# Mutating a minibinder against a clostridial DUF6973 protein

The binder covered a helical surface of a DUF6973 domain-containing protein from Clostridia, where aliphatic and aromatic side chains lay among a few charged ones. The starting design was a three-helix protein of 64 residues.

Target sequence: MFVLNEQELFNQNLIKGLKAIWAGYKADTEDREKYNDSVLHNGNGDAFRHAYWNALMVKYIDYSWAYDWATAHEEGATGQPAIEKEMDLYNNMMGRTLVLGNESKSDEEIADIIQNAVRNGKMKRIVDNKLVPTNSEGEK

Starting binder: MSEIIRKLFRLFDKFFRRIEGGDFDSDEDKAKFKRLAKLLDAIANGNESEEIVQEILRLFDELD

Predicted structure:
């Protein structure tokens, strides 16, 4: 990469932003394919979507950008209950962690890794206003 | 977080809301979405040419 002027720095941020948006779209699409609507909010599907989103951002961009972008997203959510933010930040971190060493795998292979982690209780969901381990509830 | 990133978040949210609202029967919008998705996938796979970026931005403006 060459030394960058202001326009080039601007374009690099745009490309990373586009990759982050694409990662979000792919995560949402795969989540709806893999999970029933009943678990997409605060359930196992919520955990899958956040983790897979972060895993794809690490693959497409890098770990540091994925961390900053995901954290800014969660911190910018006004009116969100604190427990939901805690869950989302945890699941974001799990996704970034699980993809390390797996960045060369296909998006589909990474999705399977994330779903297996959700299925095996490695992430968090909310039941009765408490953070609890994920499971297989709502898998299609 | 730059103003451009916030604009991209808003455009992305608007894009997803169209799909979530069930207005996918519009063949023109569906075709634009499919083209945008293909270009975004190209960016994600390292095809970061200025031509692809400009086409993506043009499509966002058309859908705005």
């Amino acid at each position: 990469m060459f030394v960058l002027n202001e326009q080039e720095l601007f374009n690099q941020n745009l490309i990373k932003g586009l990759k982050a948006i694409w990662a979000g779209y792919k995560a949402d699409t795969e989540d709806r394919e893999k999970y029933n609507d009943s678990v997409l909010h605060n359930g196992n599907g919520d955990a899958f979507r956040h983790a897979y989103w972060n895993a794809l951002m690490v693959k497409y961009i890098d770990y540091s950008w994925a961390y900053d972008w995901a954290t800014a997203h969660e911190e910018g959510a006004t009116g969100q209950p604190a427990i939901e933010k805690e869950m989302d930040l945890y699941n974001n971190m799990m996704g970034r962690t699980l993809v390390l060493g797996n960045e060369s795998k296909s998006d589909e292979e990474i999705a399977d890794i994330i779903q297996n982690a959700v299925r095996n209780g490695k992430m968090k969901r909310i039941v009765d206003n408490k953070l609890v381990p994920t499971n297989s509830e709502g898998e299609k | 977080m730059s103003e451009i990133i916030r604009k991209l978040f808003r455009l992305f949210d608007k894009f997803f809301r169209r799909i979530e609202g069930g207005d996918f029967d519009s063949d023109e919008d569906k075709a634009k979405f499919k083209r945008l998705a293909k270009l975004l996938d190209a960016i994600a796979n390292g095809n970061e040419s200025e031509e692809i970026v400009q086409e993506i931005l043009r499509l966002f403006d058309e859908l705005d």

All structures and all effects on binding were computed, not measured. Each candidate was built from and compared with the reference, the best design up to that point.

## 1. L40W

Binder L40, in helix 2, rested on target L18 and W22. L40W lowered predicted affinity. No reliable pose emerged, perhaps because the indole was too large for the space leucine had filled.

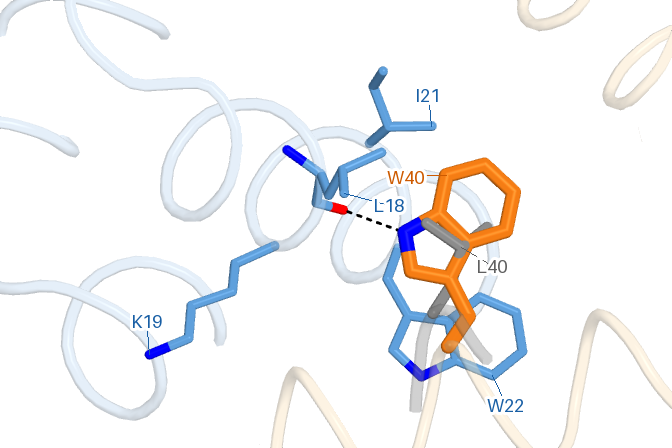
L40W near target L18, I21 and W22, with the old side chain gray, the new one orange and target residues blue. Here and below, any dashes link polar atoms that lie close in one sampled model; the text goes by what most predictions agree on, which may be fewer bonds.

## 2. F9H+R10G

In binder helix 1, F9 touched target W69, while R10 had no consistent partner. With both mutations introduced, modelled binding was tighter, and this became the reference. Neither new residue held a steady contact, so the interface did not explain the gain.

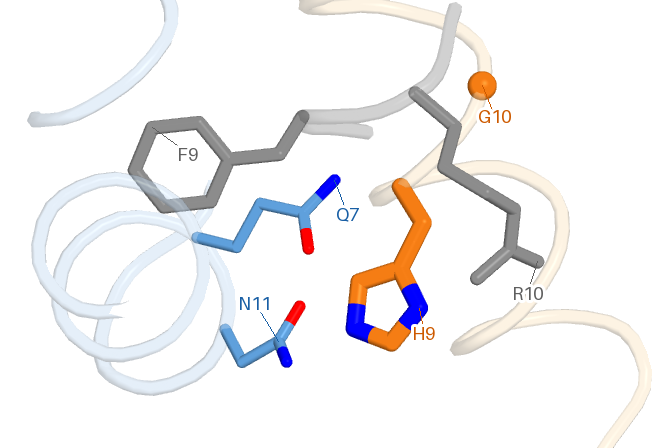
F9H+R10G near target Q7 and N11, with the old binder overlaid on the new pose.

## 3. D41K

Binder D41, in helix 2, lay against target W22 and hydrogen-bonded to it, close to target D107. The D41K interaction gained predicted strength over the reference, and the mutation was kept. Lysine lost the hydrogen bond but still covered the ring, and removing the repulsion between two aspartates probably helped. Binder H9 also reached target W69, and binder F12 reached target W53 and H73.

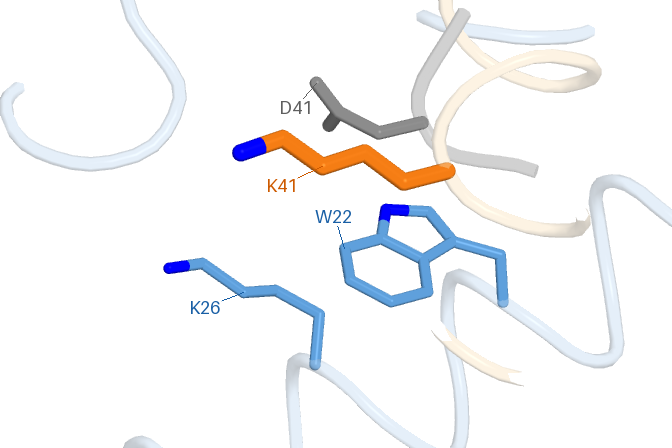
D41K beside target W22 and K26.

## 4. F15M+A44F

Binder F15, in helix 1, touched target I21 and Y25; binder A44, in helix 2, touched target W22 and Y60. The computed effect was strongly unfavorable. The pose became uncertain. Phenylalanine may have overfilled alanine's site, though the two mutations were not separated.

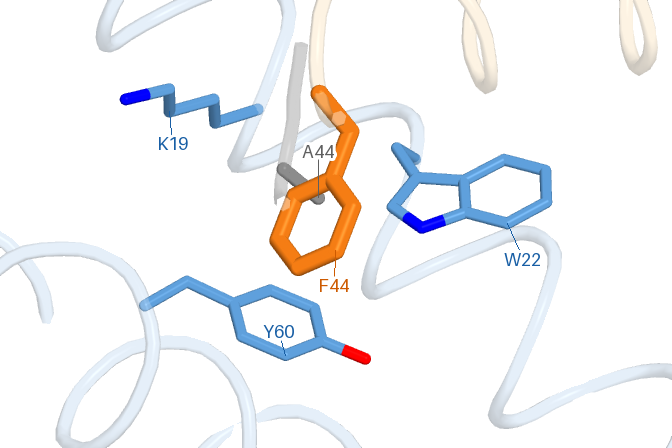
A44F with target K19, W22 and Y60.

## 5. F12Y+L40F

Binder F12 contacted target I21, W53 and H73, and binder L40 contacted target L18, I21 and W22. Together the mutations lowered predicted affinity sharply. Binder F40 kept leucine's partners, while Y12 touched target I21 and G24 but left W53 and H73. Either a poorly accommodated hydroxyl or extra bulk at position 40 could have been responsible.

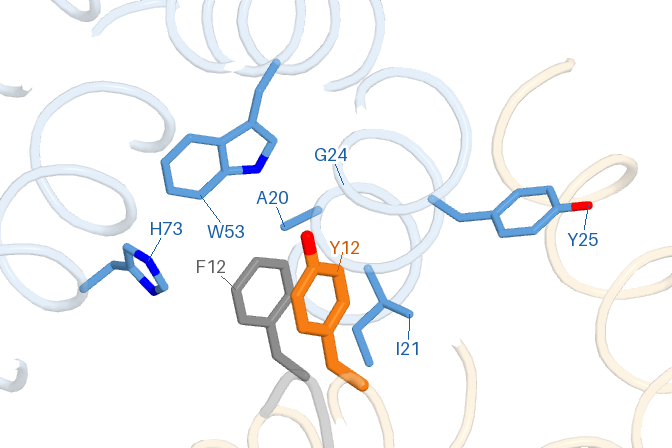
F12Y among target I21, G24, Y25, W53 and H73.

## 6. I5Q

Binder I5, in helix 1, had no stable target contact in this reference. Introducing I5Q gave looser modelled binding. Glutamine only grazed target W69, and binder V53 lost target L18. A polar amide may have suited this aromatic neighborhood less than isoleucine.

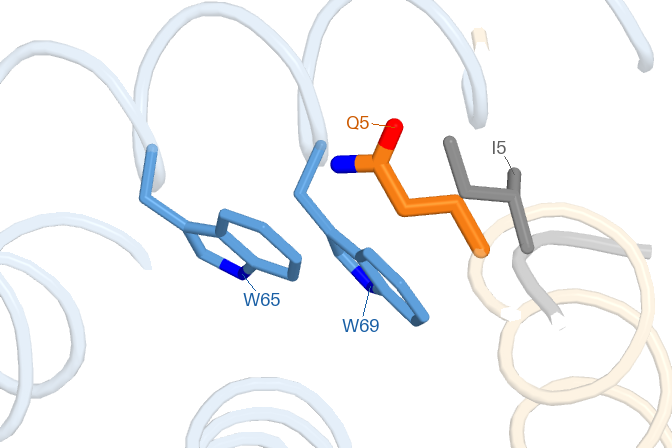
I5Q near target W65 and W69.

## 7. F16Y+A44E

Binder F16, in helix 1, leaned on target D28 and R49, and binder A44 on target W22 and Y60. The variant lost much predicted strength against the reference. It had no dependable pose. A carboxylate crowded between aromatic rings was a plausible cause, but the tyrosine could also have contributed.

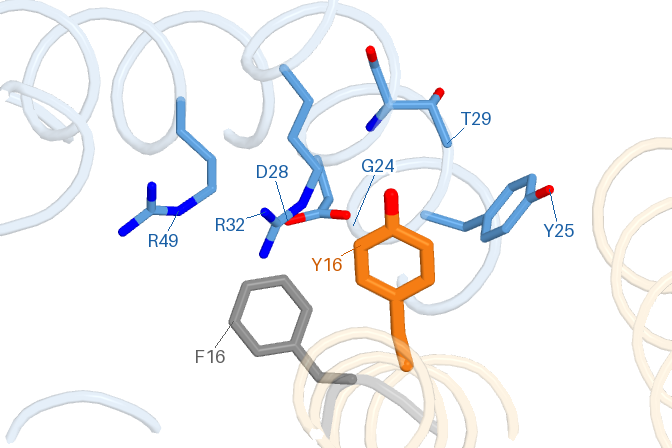
F16Y near target Y25, D28, R32 and R49, with the variant overlaid on the earlier pose.

## 8. H9K+F15Y+A37L

Binder H9 touched target W69 and A72, binder F15 touched target I21 and Y25, and binder A37, in helix 2, touched target Y25. The computed effect was favorable, and all three were carried forward.

The pose shifted. Binder K9 met target I21, binder Y15 had no lasting contact, and binder L37 spanned target W22 and Y25. Binder L8 lost several partners, while I5, F12 and F16 gained target G17, Y25 and T29, respectively. Leucine's greater nonpolar reach may have helped, but no mutation could be credited alone.

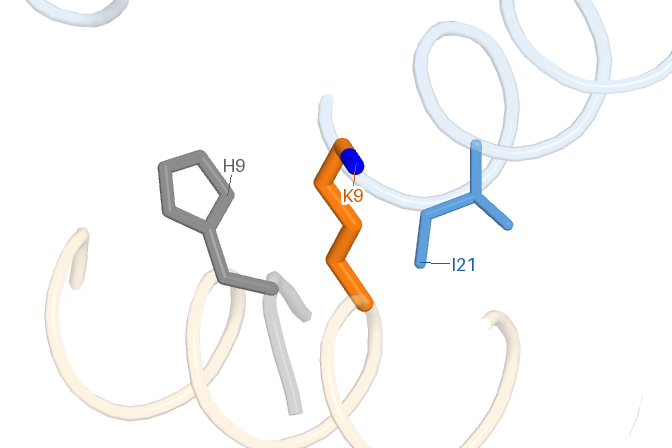
H9K beside target I21, with the old binder overlaid on the new pose.

## 9. L37Q+L40V+V53K

Binder L37 covered target W22 and Y25, binder L40 covered target L18 and W22, and binder V53, in helix 3, met target I15. These mutations greatly reduced predicted affinity. No pose could be trusted. Making two nonpolar contacts polar and shortening a third probably eroded the hydrophobic interface.

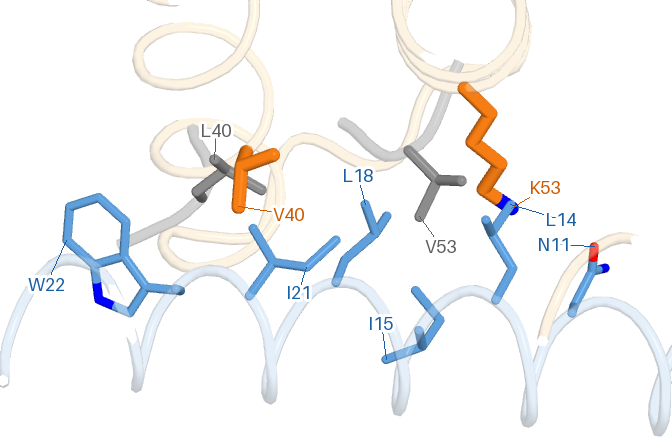
L40V+V53K with target L14, I15, L18 and W22.

## 10. F33Y

Binder F33, in helix 2, had no regular target partner. With F33Y, modelled binding was looser. Tyrosine found no partner either, leaving the loss unexplained by contacts.

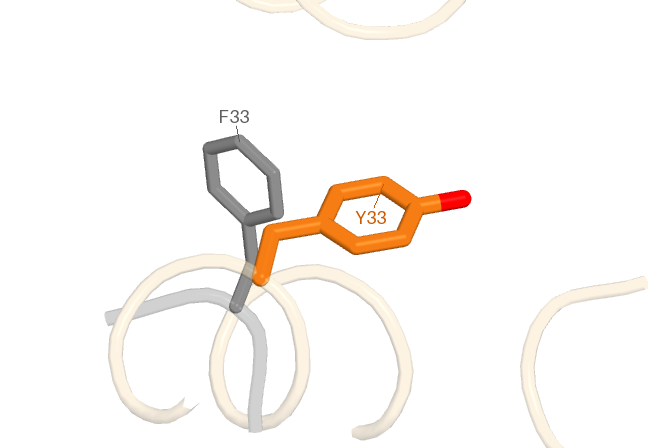
F33Y, with no target residue close enough to draw.

## 11. I4W+K41Y+V53S

Binder I4, in helix 1, touched target F10; binder K41 touched target W22, and binder V53 target I15. The interaction was predicted to be far weaker than the reference's. The binder adopted a different pose: W4 lay on target G24, Y25 and D28, Y41 had no steady contact, and S53 just brushed target W22. Changing three contact residues at once apparently disrupted the original fit.

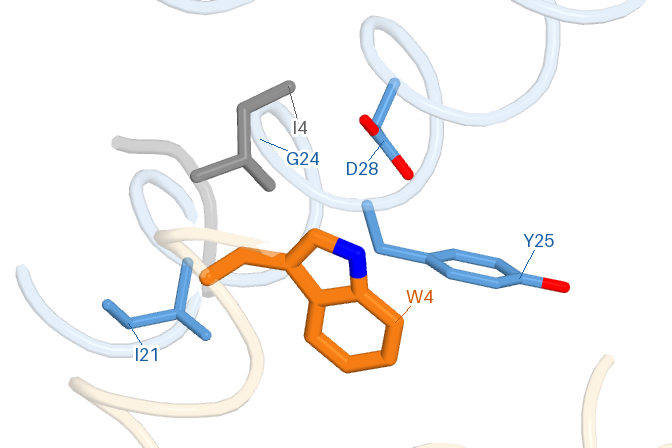
I4W near target I21, G24, Y25 and D28, with the old binder overlaid on the new pose.

## 12. D13A

Binder D13, in helix 1, made no persistent target contact. The computed effect of D13A was unfavorable. Alanine made none either, and although binder L8 gained target I21 and binder K9 gained target W69, the contacts did not account for the decline.

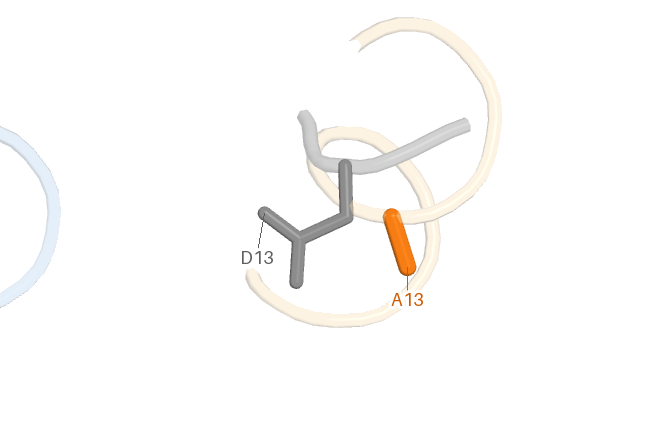
D13A, with no target residue within drawing range.

## 13. K9R+L57F

Binder K9 lay on target I21, and binder L57, in helix 3, on target L14. The pair lowered predicted affinity substantially. Binder R9 traded target I21 for a salt bridge with target E6, while F57 retained leucine's partner. Binder R17 also neared target R32, so repulsion or lost packing may have outweighed the new bridge.

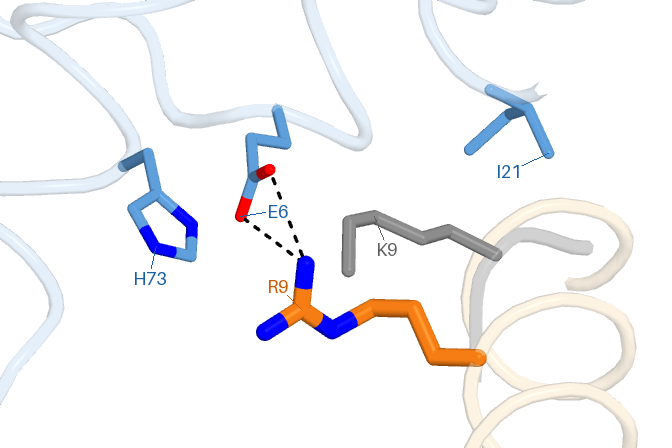
K9R with target E6, I21 and H73.

## 14. I5Q+F33Y

Binder I5 now touched target G17 and W69, while binder F33 had no steady partner. Introducing both mutations gave much looser modelled binding. The pose moved, with binder Q5 keeping only target W69 and binder Y33 skimming target Y25. Binder K9 and F16 lost target I21 and T29, respectively. Each mutation had been unfavorable alone, I5Q on an earlier reference, so both probably contributed.

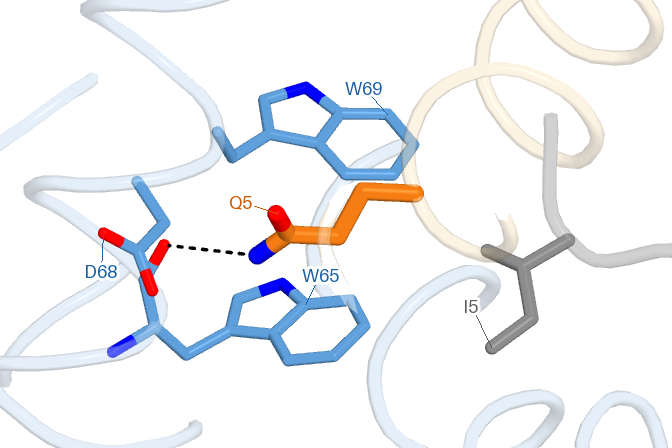
I5Q near target W65, D68 and W69, with the old binder overlaid on the new pose.

## 15. L8A

Binder L8, in helix 1, lightly touched target L14, L18 and I21. The L8A variant lost predicted strength against the reference. Alanine contacted target I21, but binder I5, K9 and F16 each lost a partner, suggesting that leucine had helped seat the helix.

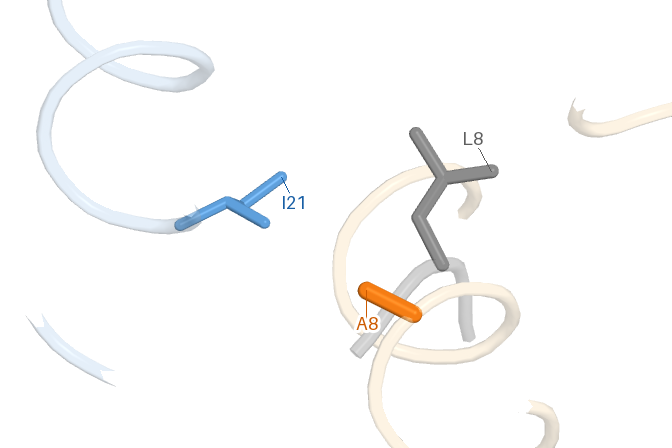
L8A beside target I21, with the old binder overlaid on the new pose.

## 16. E48A

Binder E48, in a loop, touched target I15 and formed a salt bridge with target K19. The computed effect of E48A was about neutral, and the reference stayed. Alanine kept only target I15, suggesting that the bridge contributed little, as is common for ion pairs exposed to water.

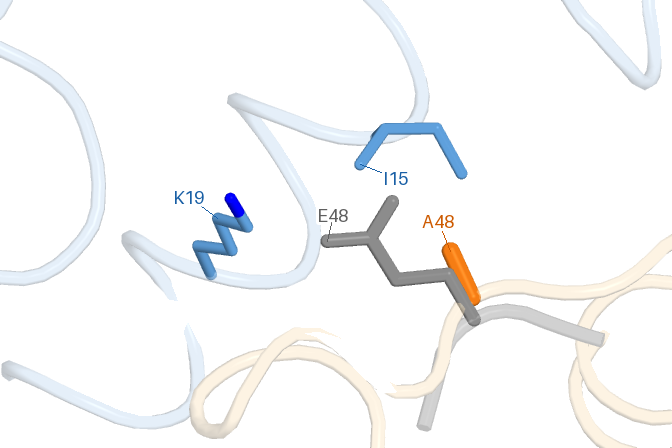
E48A with target I15 and K19.

## What the target wanted

Candidate 8 was the best overall, carrying F9K+R10G+F15Y+A37L+D41K. Its predicted binding was far better than the starting design's, with a confidently modelled interface.

Final binder: MSEIIRKLKGLFDKYFRRIEGGDFDSDEDKAKFKRLLKLLKAIANGNESEEIVQEILRLFDELD

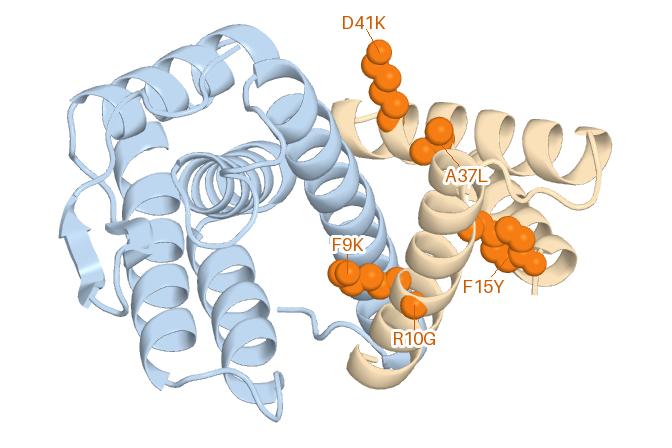
The final complex, with the target pale blue, the binder pale orange and side chains that differ from the start as orange spheres.

The predictions favored a mainly nonpolar interface. In binder helix 1, I4 and I5 covered target F10 and W69, with L8 apparently in support, while the rings of F12 and F16 flanked target Y25. In helix 2, binder L37, L40 and the small A44 surrounded target W22. In helix 3, the aliphatic V53, I56 and L57 met target I15, L18 and L14.

Lysine was favored over aspartate at binder position 41, near target W22 and D107. The salt bridge from binder E48 appeared dispensable, whereas D13 and F33 were worth keeping despite lacking steady contacts.

The predictions argued against tryptophan at binder position 40, glutamine at 5 and alanine at 8. Less certainly, since the evidence came from combined mutations, they also disfavored larger residues at 44, tyrosine at 12 or 16, and polar residues at 37 or 53.